# Editing a minibinder against an Asgard archaeal peptidase M20 domain

A phenylalanine on the target's first helix offered a broad aromatic face to the binder, at a site made of helices, strands and loops. The target was a peptidase M20 dimerisation domain-containing protein from an Asgard group archaeon, and the binder was a 64-residue minibinder. All structures and binding outcomes here came from computation, not experiment.

Target sequence: MKAIEFFNNTRKECLDDLFDFIRIPSVTRDRNAVKDAADWLMNRLKETADYAELLDTLGNPVILAKWDPQNDNNIHQKVPCILFYGHYDVQPPEPLDKWISPPFEPEIRDGRIYARGVGDNKGQLFANLRAIECIHQSNELGVRVIFVFDGEEELGSPNLEKALEKKSDLFKDVDLVLQKEKGIQ

Starting binder: MENTFNTSVQLYIKFIIKLLKYYLKNKKEFKEFLKEFFEEDEDEDDEVYKFDFDGFNLYIYVVK

Folding the sequences together gives this model.
Amino acid sequence: MKAIEFFNNTRKECLDDLFDFIRIPSVTRDRNAVKDAADWLMNRLKETADYAELLDTLGNPVILAKWDPQNDNNIHQKVPCILFYGHYDVQPPEPLDKWISPPFEPEIRDGRIYARGVGDNKGQLFANLRAIECIHQSNELGVRVIFVFDGEEELGSPNLEKALEKKSDLFKDVDLVLQKEKGIQ
Amino acid sequence: MENTFNTSVQLYIKFIIKLLKYYLKNKKEFKEFLKEFFEEDEDEDDEVYKFDFDGFNLYIYVVK
Repeated sequence: MKAIEFFNNTRKECLDDLFDFIRIPSVTRDRNAVKDAADWLMNRLKETADYAELLDTLGNPVILAKWDPQNDNNIHQKVPCILFYGHYDVQPPEPLDKWISPPFEPEIRDGRIYARGVGDNKGQLFANLRAIECIHQSNELGVRVIFVFDGEEELGSPNLEKALEKKSDLFKDVDLVLQKEKGIQ
Repeated sequence: MENTFNTSVQLYIKFIIKLLKYYLKNKKEFKEFLKEFFEEDEDEDDEVYKFDFDGFNLYIYVVK
């Protein structure tokens, strides 16, 4: 697959970009830092997404993006639609004295990345986005992709449903939903 | 530099890339696809699949 070869040839750039994302200290209640992370994501999404929109809420923004399939392999069959969910807000890093390295300065130790948000949820969110980017850049995307980026998961996502209701037409044909945690906000 | 990206994260990304390329029309095709990445059949609810990529938990919900 050209997408896998492209991923293999760009792993350093992927890691560098992940670190830039992690360095943005998007603690949920820090509205300015969350906005900085949302802006970072929007700039990245505009490089490959066919649609990307930042949705203002009463709290932190929600981001929606869509990638349309490339090359219909079967013109007589419905194209599957996959929804990705992730959140770009993170828990507060306190107490700071428990960190070996600063929580928003990612550091590799023993083959593992240490920073706030690597495990929940920036690391997996970015891995999903990178997979989408690699297959899109290779013109091999066979499904429709929708990605929902939540800015308030650590508060239970109080504004997410209302934001998504305004865009309900995007979600009516979703076949699979992929997320890190079991059915939870 | 390959040592800075652990094997589990690379497998996860490649799993997602393959999922995004192929049209999965039914549960049988999806289960056959999953066997490429997992050694054991998982207890599955027909609507929810759970996978663990060494620190990356993934839930896949089948709609409809």

Each mutant was made from, and compared with, the best design so far, called the template.

## The binder's first strand and main helix

Changing asparagine 3 to serine left predicted binding about the same. Neither side chain held a lasting contact with the target from this spot on the binder's first strand, so the template was kept.

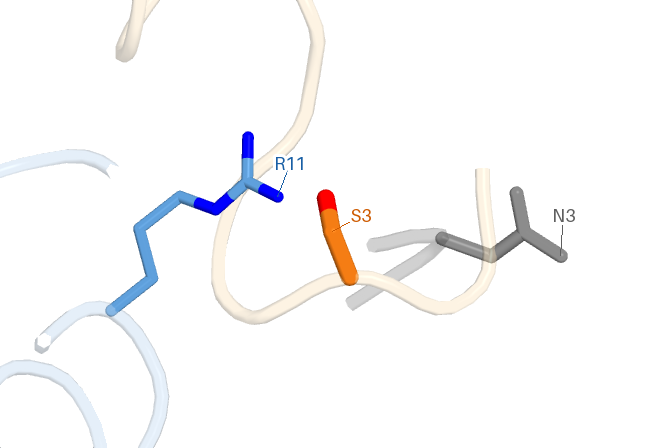
Asparagine 3 to serine near target Arg11, with the old side chain gray, the new one orange and the target blue. Only one of the repeated predictions is pictured each time, with dashes for its possible hydrogen bonds; a bond that most other predictions lack is treated as absent in the text.

Valine 9 to tryptophan, together with glutamine 10 to phenylalanine, was predicted to boost binding. Val9 had made no stable contact, whereas Trp9 reached target Cys14, Leu15, Leu18, Phe126 and Ala127 and hydrogen-bonded to the backbone of Gly123. Phe10 gave up a hydrogen bond to target Arg11 but lay against it, Leu15 and Phe7, the aromatic residue of the target's first helix. Covering this largely nonpolar surface probably helped, though the edits were not tested separately. Both entered the template.

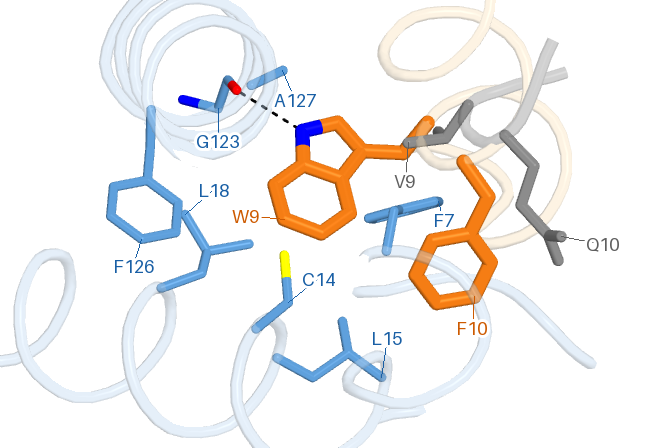
Valine 9 to tryptophan and glutamine 10 to phenylalanine, with target Phe7, Cys14, Leu15, Leu18, Gly123, Phe126 and Ala127.

With isoleucine 16 changed to leucine, the modelled interaction got weaker. Leu16 still met target Phe84 and Ala131 and added Asn128, but contacts with target Leu178, Gly123 and Gln124 were lost elsewhere. Moving the side chain's branch point may have unsettled the neighbouring fit. The template kept Ile16.

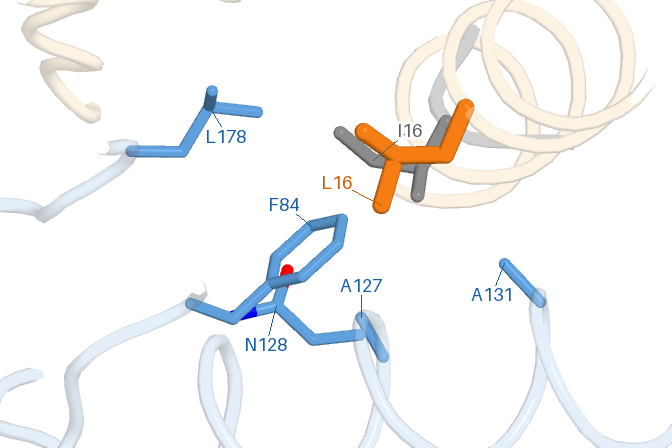
Isoleucine 16 to leucine, with target Phe84, Asn128 and Ala131.

## The helix end and the target's Glu140 loop

The leucine 24 to glutamine mutant outperformed the template in silico. Leu24 had only grazed target Pro80 and Leu176, while Gln24 hydrogen-bonded to the backbone of target Glu140 and Gly142. Loops often leave backbone groups unpaired, and an amide side chain can satisfy them, which may explain the gain. Gln24 was carried forward.

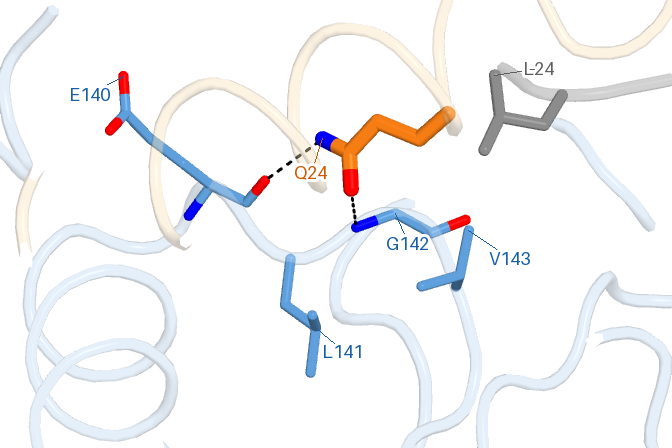
Leucine 24 to glutamine beside target Glu140 to Val143, with the old binder laid onto the new pose.

## The helix face along target Ala131 and Ile135

Isoleucine 17 to phenylalanine was predicted to diminish binding sharply. The ring kept isoleucine's partners, target Ala3, Ile4, Ala131 and Ile135, and added Cys134. However, binder Trp9 lost its hydrogen bond and Lys14 lost contact with target Phe7, suggesting that the extra bulk disturbed the seating of the helix. The edit was dropped.

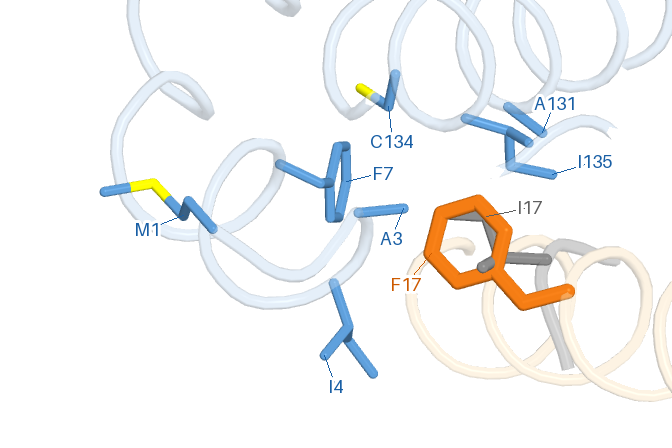
Isoleucine 17 to phenylalanine among target Ala3, Ile4, Ala131, Cys134 and Ile135.

A mutant combining leucine 20 to glutamine with leucine 58 to isoleucine was predicted to bind far more weakly. Gln20 left target Ile82 and Phe84 and hydrogen-bonded to the backbone of Glu140 and Gly142. On the binder's third strand, Ile58 lost leucine's contact with target Leu178. Either loss of nonpolar contact could have been responsible, and neither edit was kept.

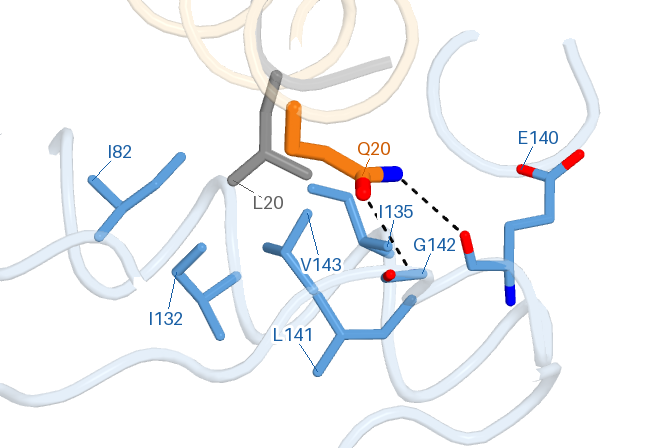
Leucine 20 to glutamine, with target Ile82, Ile135, Glu140, Leu141 and Gly142.

Shortening isoleucine 13 to valine made little difference in silico. Valine touched the same target residues, Phe7, Ala127, Arg130 and Ala131, so a slightly smaller branched side chain seemed sufficient. The template retained Ile13.

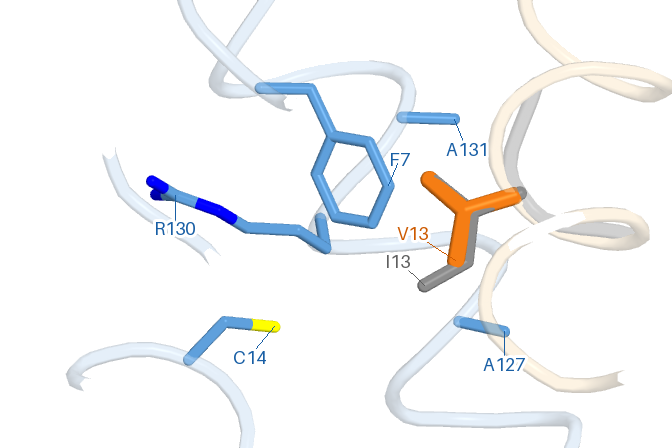
Isoleucine 13 to valine, with target Phe7, Ala127, Arg130 and Ala131.

When phenylalanine 10 to valine was paired with leucine 20 to asparagine, the modelled interaction got much weaker. Val10 still touched target Phe7 and Arg11, but Asn20, like glutamine, traded target Ile82 and Phe84 for hydrogen bonds to the loop backbone. The binder shifted, and its Gln24 lost the bond to target Gly142. The recurring pattern cast suspicion on position 20 without clearing Val10, and both edits were discarded.

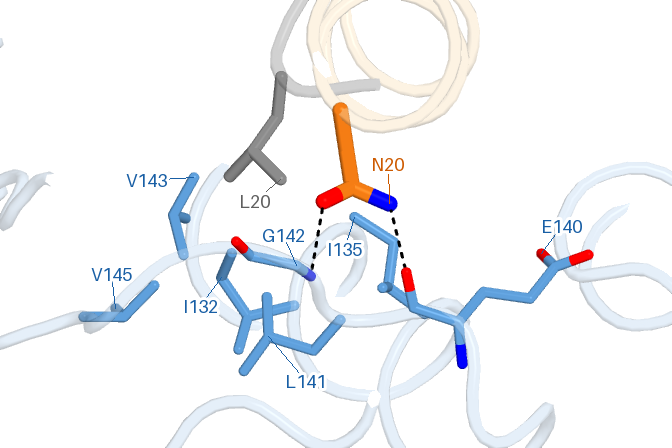
Leucine 20 to asparagine, with target Ile135, Glu140, Leu141 and Gly142.

## The paired strands and the patch around target Leu176

Tyrosine 61 to isoleucine was predicted to boost binding. On the binder's third strand, both residues paired backbone to backbone with target Val177 and touched Val177 and Gln179. The contacts therefore did not explain the gain, although isoleucine's preference for strands may have contributed. Ile61 joined the template.

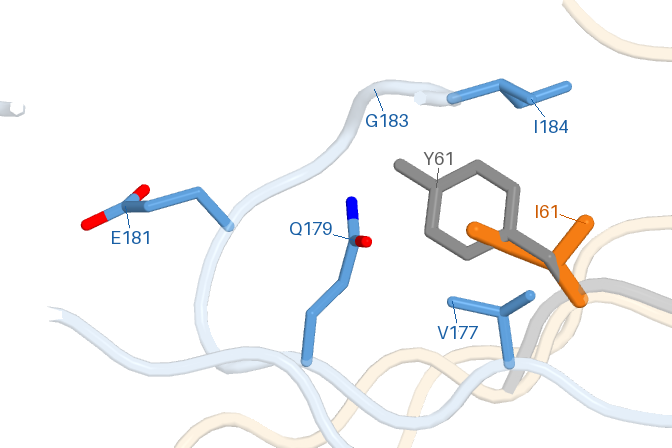
Tyrosine 61 to isoleucine, with target Val177 and Gln179.

The tyrosine 23 to phenylalanine mutant underperformed in silico. Without its hydroxyl, this helix residue still lay against target Pro80, Ile82, Val143 and Leu176, and added Cys81. No hydrogen bond had been seen for the hydroxyl, so the cause was unclear. Tyr23 stayed.

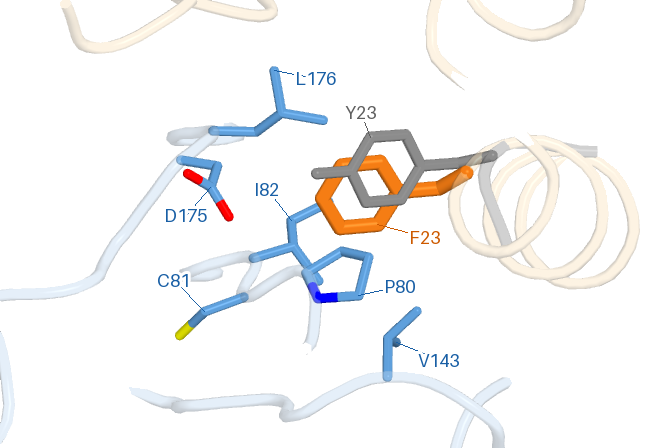
Tyrosine 23 to phenylalanine, with target Pro80, Cys81, Ile82, Val143 and Leu176.

## The binder's amino terminus

Predicted binding hardly moved when glutamate 2 was changed to asparagine. Glu2 had merely brushed target Gly117, Gly119 and Asp120, and Asn2 found no regular partner. The template was unchanged.

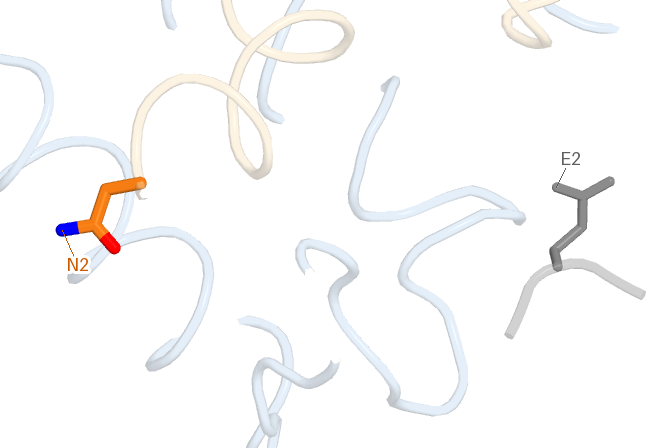
Glutamate 2 to asparagine, with the old binder laid onto the new pose and no target residue close enough to draw.

Methionine 1 to glycine left the modelled interaction about as strong as before. Neither residue engaged the target consistently, although binder Glu2 gained a backbone hydrogen bond to target Gly117. The edit was not adopted.

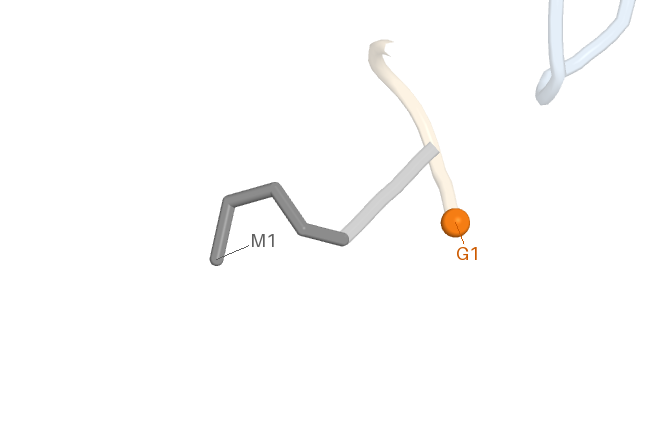
Methionine 1 to glycine, with no target residue close enough to draw.

## Along the main helix and its flanking segments

The glutamine 24 to isoleucine mutant was predicted to bind much more weakly. Isoleucine has no side-chain hydrogen-bonding groups, and the bonds to target Glu140 and Gly142 vanished along with the contacts to Leu141 and Val143. This supported the idea that the amide fastened the helix end to the loop. Gln24 remained.

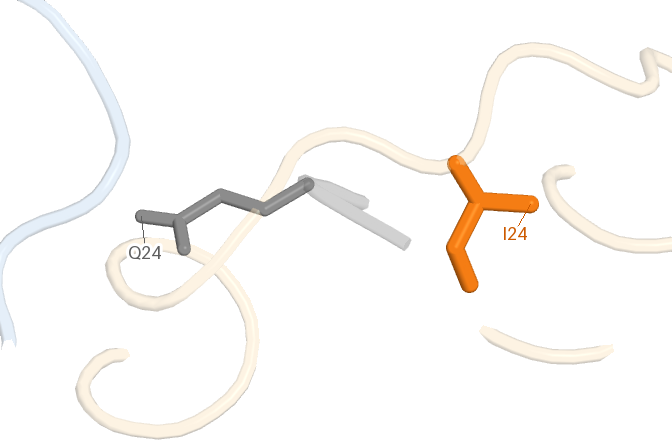
Glutamine 24 to isoleucine, with the old binder laid onto the new pose and no target residue close enough to draw.

Isoleucine 13 to serine plus phenylalanine 30 to tyrosine underperformed badly in silico. Ser13 kept target Phe7 and hydrogen-bonded to the backbone of Ala127, but lost Arg130 and Ala131, while binder Trp9 lost target Leu18, Phe126 and its hydrogen bond. Tyr30, on the second helix, touched target Leu176 just as phenylalanine had. Serine was plausibly too small and polar where valine had sufficed, though it was not tested alone. Neither edit was retained.

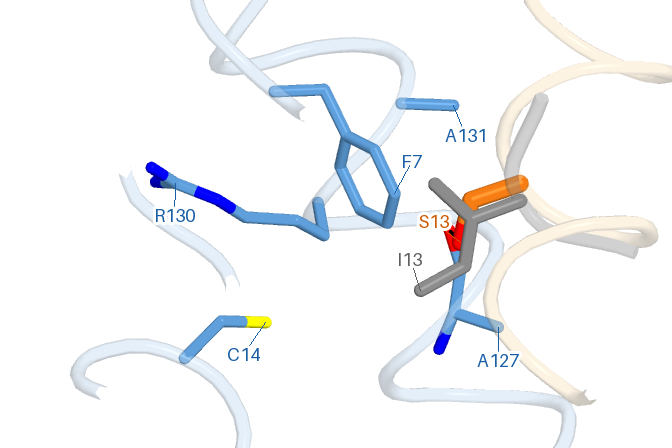
Isoleucine 13 to serine, with target Phe7, Ala127, Arg130 and Ala131.

Leucine 20 to histidine was predicted to diminish binding. His20 kept target Ile135 and Val143 and bonded to the backbone of Gly142, but lost Ile82, and binder Gln24 lost its bond to target Glu140. All three polar replacements had thus left Ile82 and reached for the loop, apparently a poor exchange. The template kept Leu20.

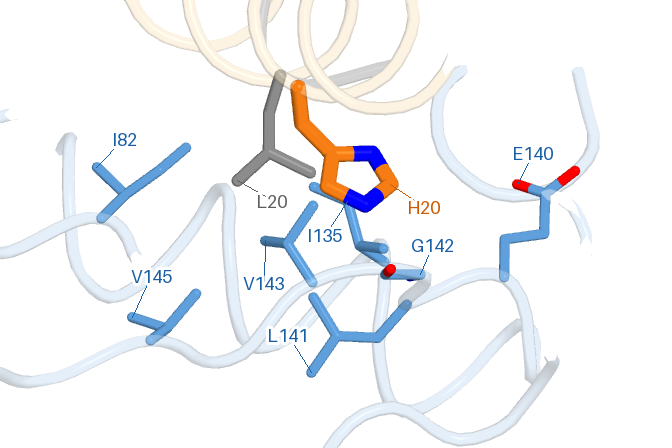
Leucine 20 to histidine, with target Ile82, Ile135, Gly142 and Val143.

The modelled interaction got weaker with phenylalanine 5 to tyrosine and glutamine 24 to tyrosine. Tyr5, on the first strand, hydrogen-bonded to target Arg112 but gave up backbone pairing with Ile113 and contact with Val118 and Gly123. Tyr24 left the loop for target Pro80 and Leu176. Losing the loop bonds fitted the earlier results at position 24, but either edit could have mattered, and both were set aside.

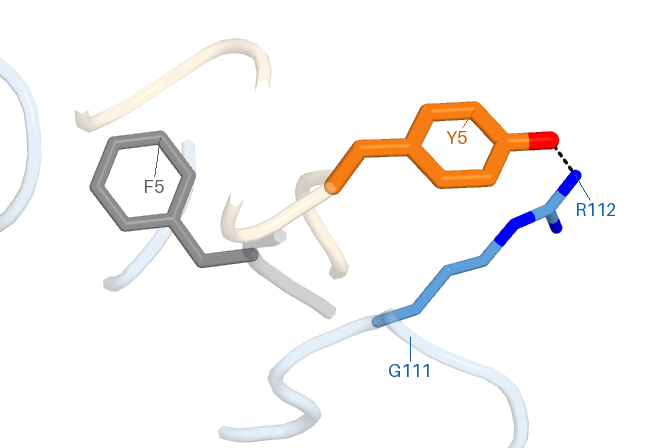
Phenylalanine 5 to tyrosine beside target Gly111 and Arg112, with the old binder laid onto the new pose.

## The interface edges at target Gln124 and Glu140

The asparagine 57 to leucine mutant was predicted to bind more tightly. Both residues hydrogen-bonded to target Gln124 through the backbone of the binder's third strand, so local contacts offered no explanation. Farther away, binder Met1 met target Lys98 and Trp99, and binder Glu2 paired with target Ala115. Leucine may simply have suited the strand better, and it entered the template.

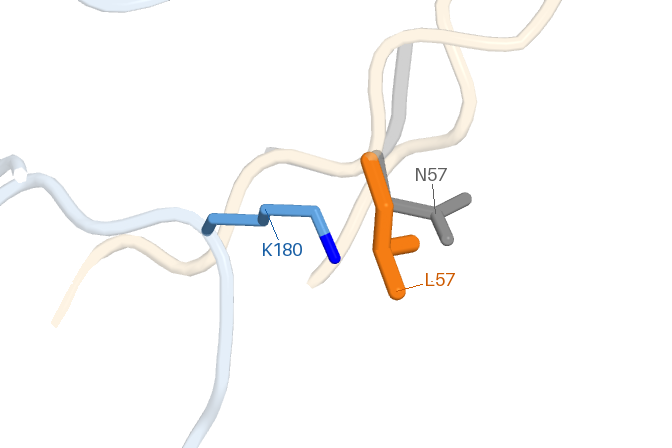
Asparagine 57 to leucine, near target Lys180.

Lysine 21 to leucine had no clear effect on predicted binding. This helix position lost its salt bridge to target Glu140, kept target Met1 and gained Ile135. Either the bridge was worth little or the nonpolar contact compensated. Lys21 stayed.

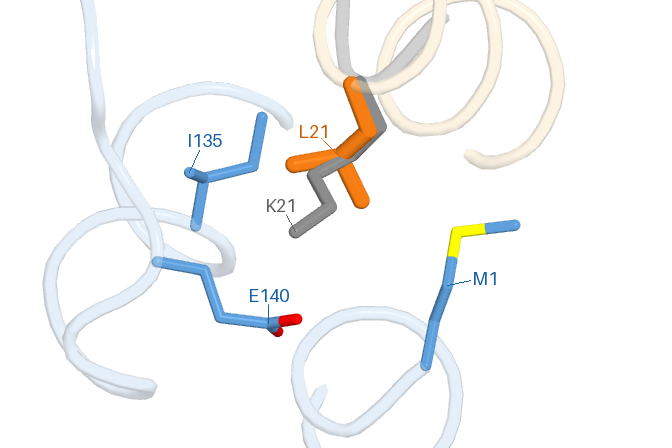
Lysine 21 to leucine, with target Met1, Ile135 and Glu140.

## The whole interface

The best design carried Trp9, Phe10, Gln24, Leu57 and Ile61. It far outperformed the starting binder in silico, and its interface was predicted with confidence.

Final binder: MENTFNTSWFLYIKFIIKLLKYYQKNKKEFKEFLKEFFEEDEDEDDEVYKFDFDGFLLYIIVVK

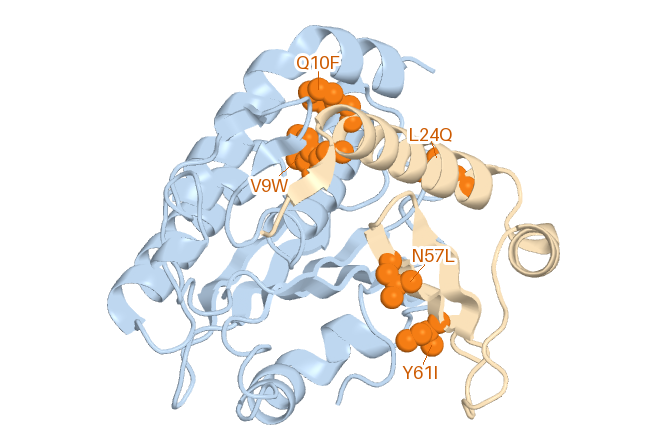
The final complex, with the target pale blue, the binder pale orange and side chains that differ from the start as orange spheres.

The predictions favored a binder helix with a mostly nonpolar face. Aromatic Trp9 and Phe10, as a pair, suited the target surface around Phe7, Leu15 and Phe126. Near target Ala131, they favored isoleucine or valine at binder position 13 and isoleucine at 16 and 17. Binder Leu20 suited target Ile82 and Ile135, Tyr23 suited the patch by target Pro80, and Gln24 supplied hydrogen bonds to the backbone of target Glu140 and Gly142.

On the binder's third strand, which paired with target Asp175 to Gln179, the predictions favored aliphatic Leu57 and Ile61. Binder positions 1, 2, 3 and 21 tolerated the replacements tried. The predictions argued against leucine at 16, a bulky ring at 17, polar side chains at 20, and losing the hydroxyl at 23 or the amide at 24. Less certainly, they also disfavored serine at 13.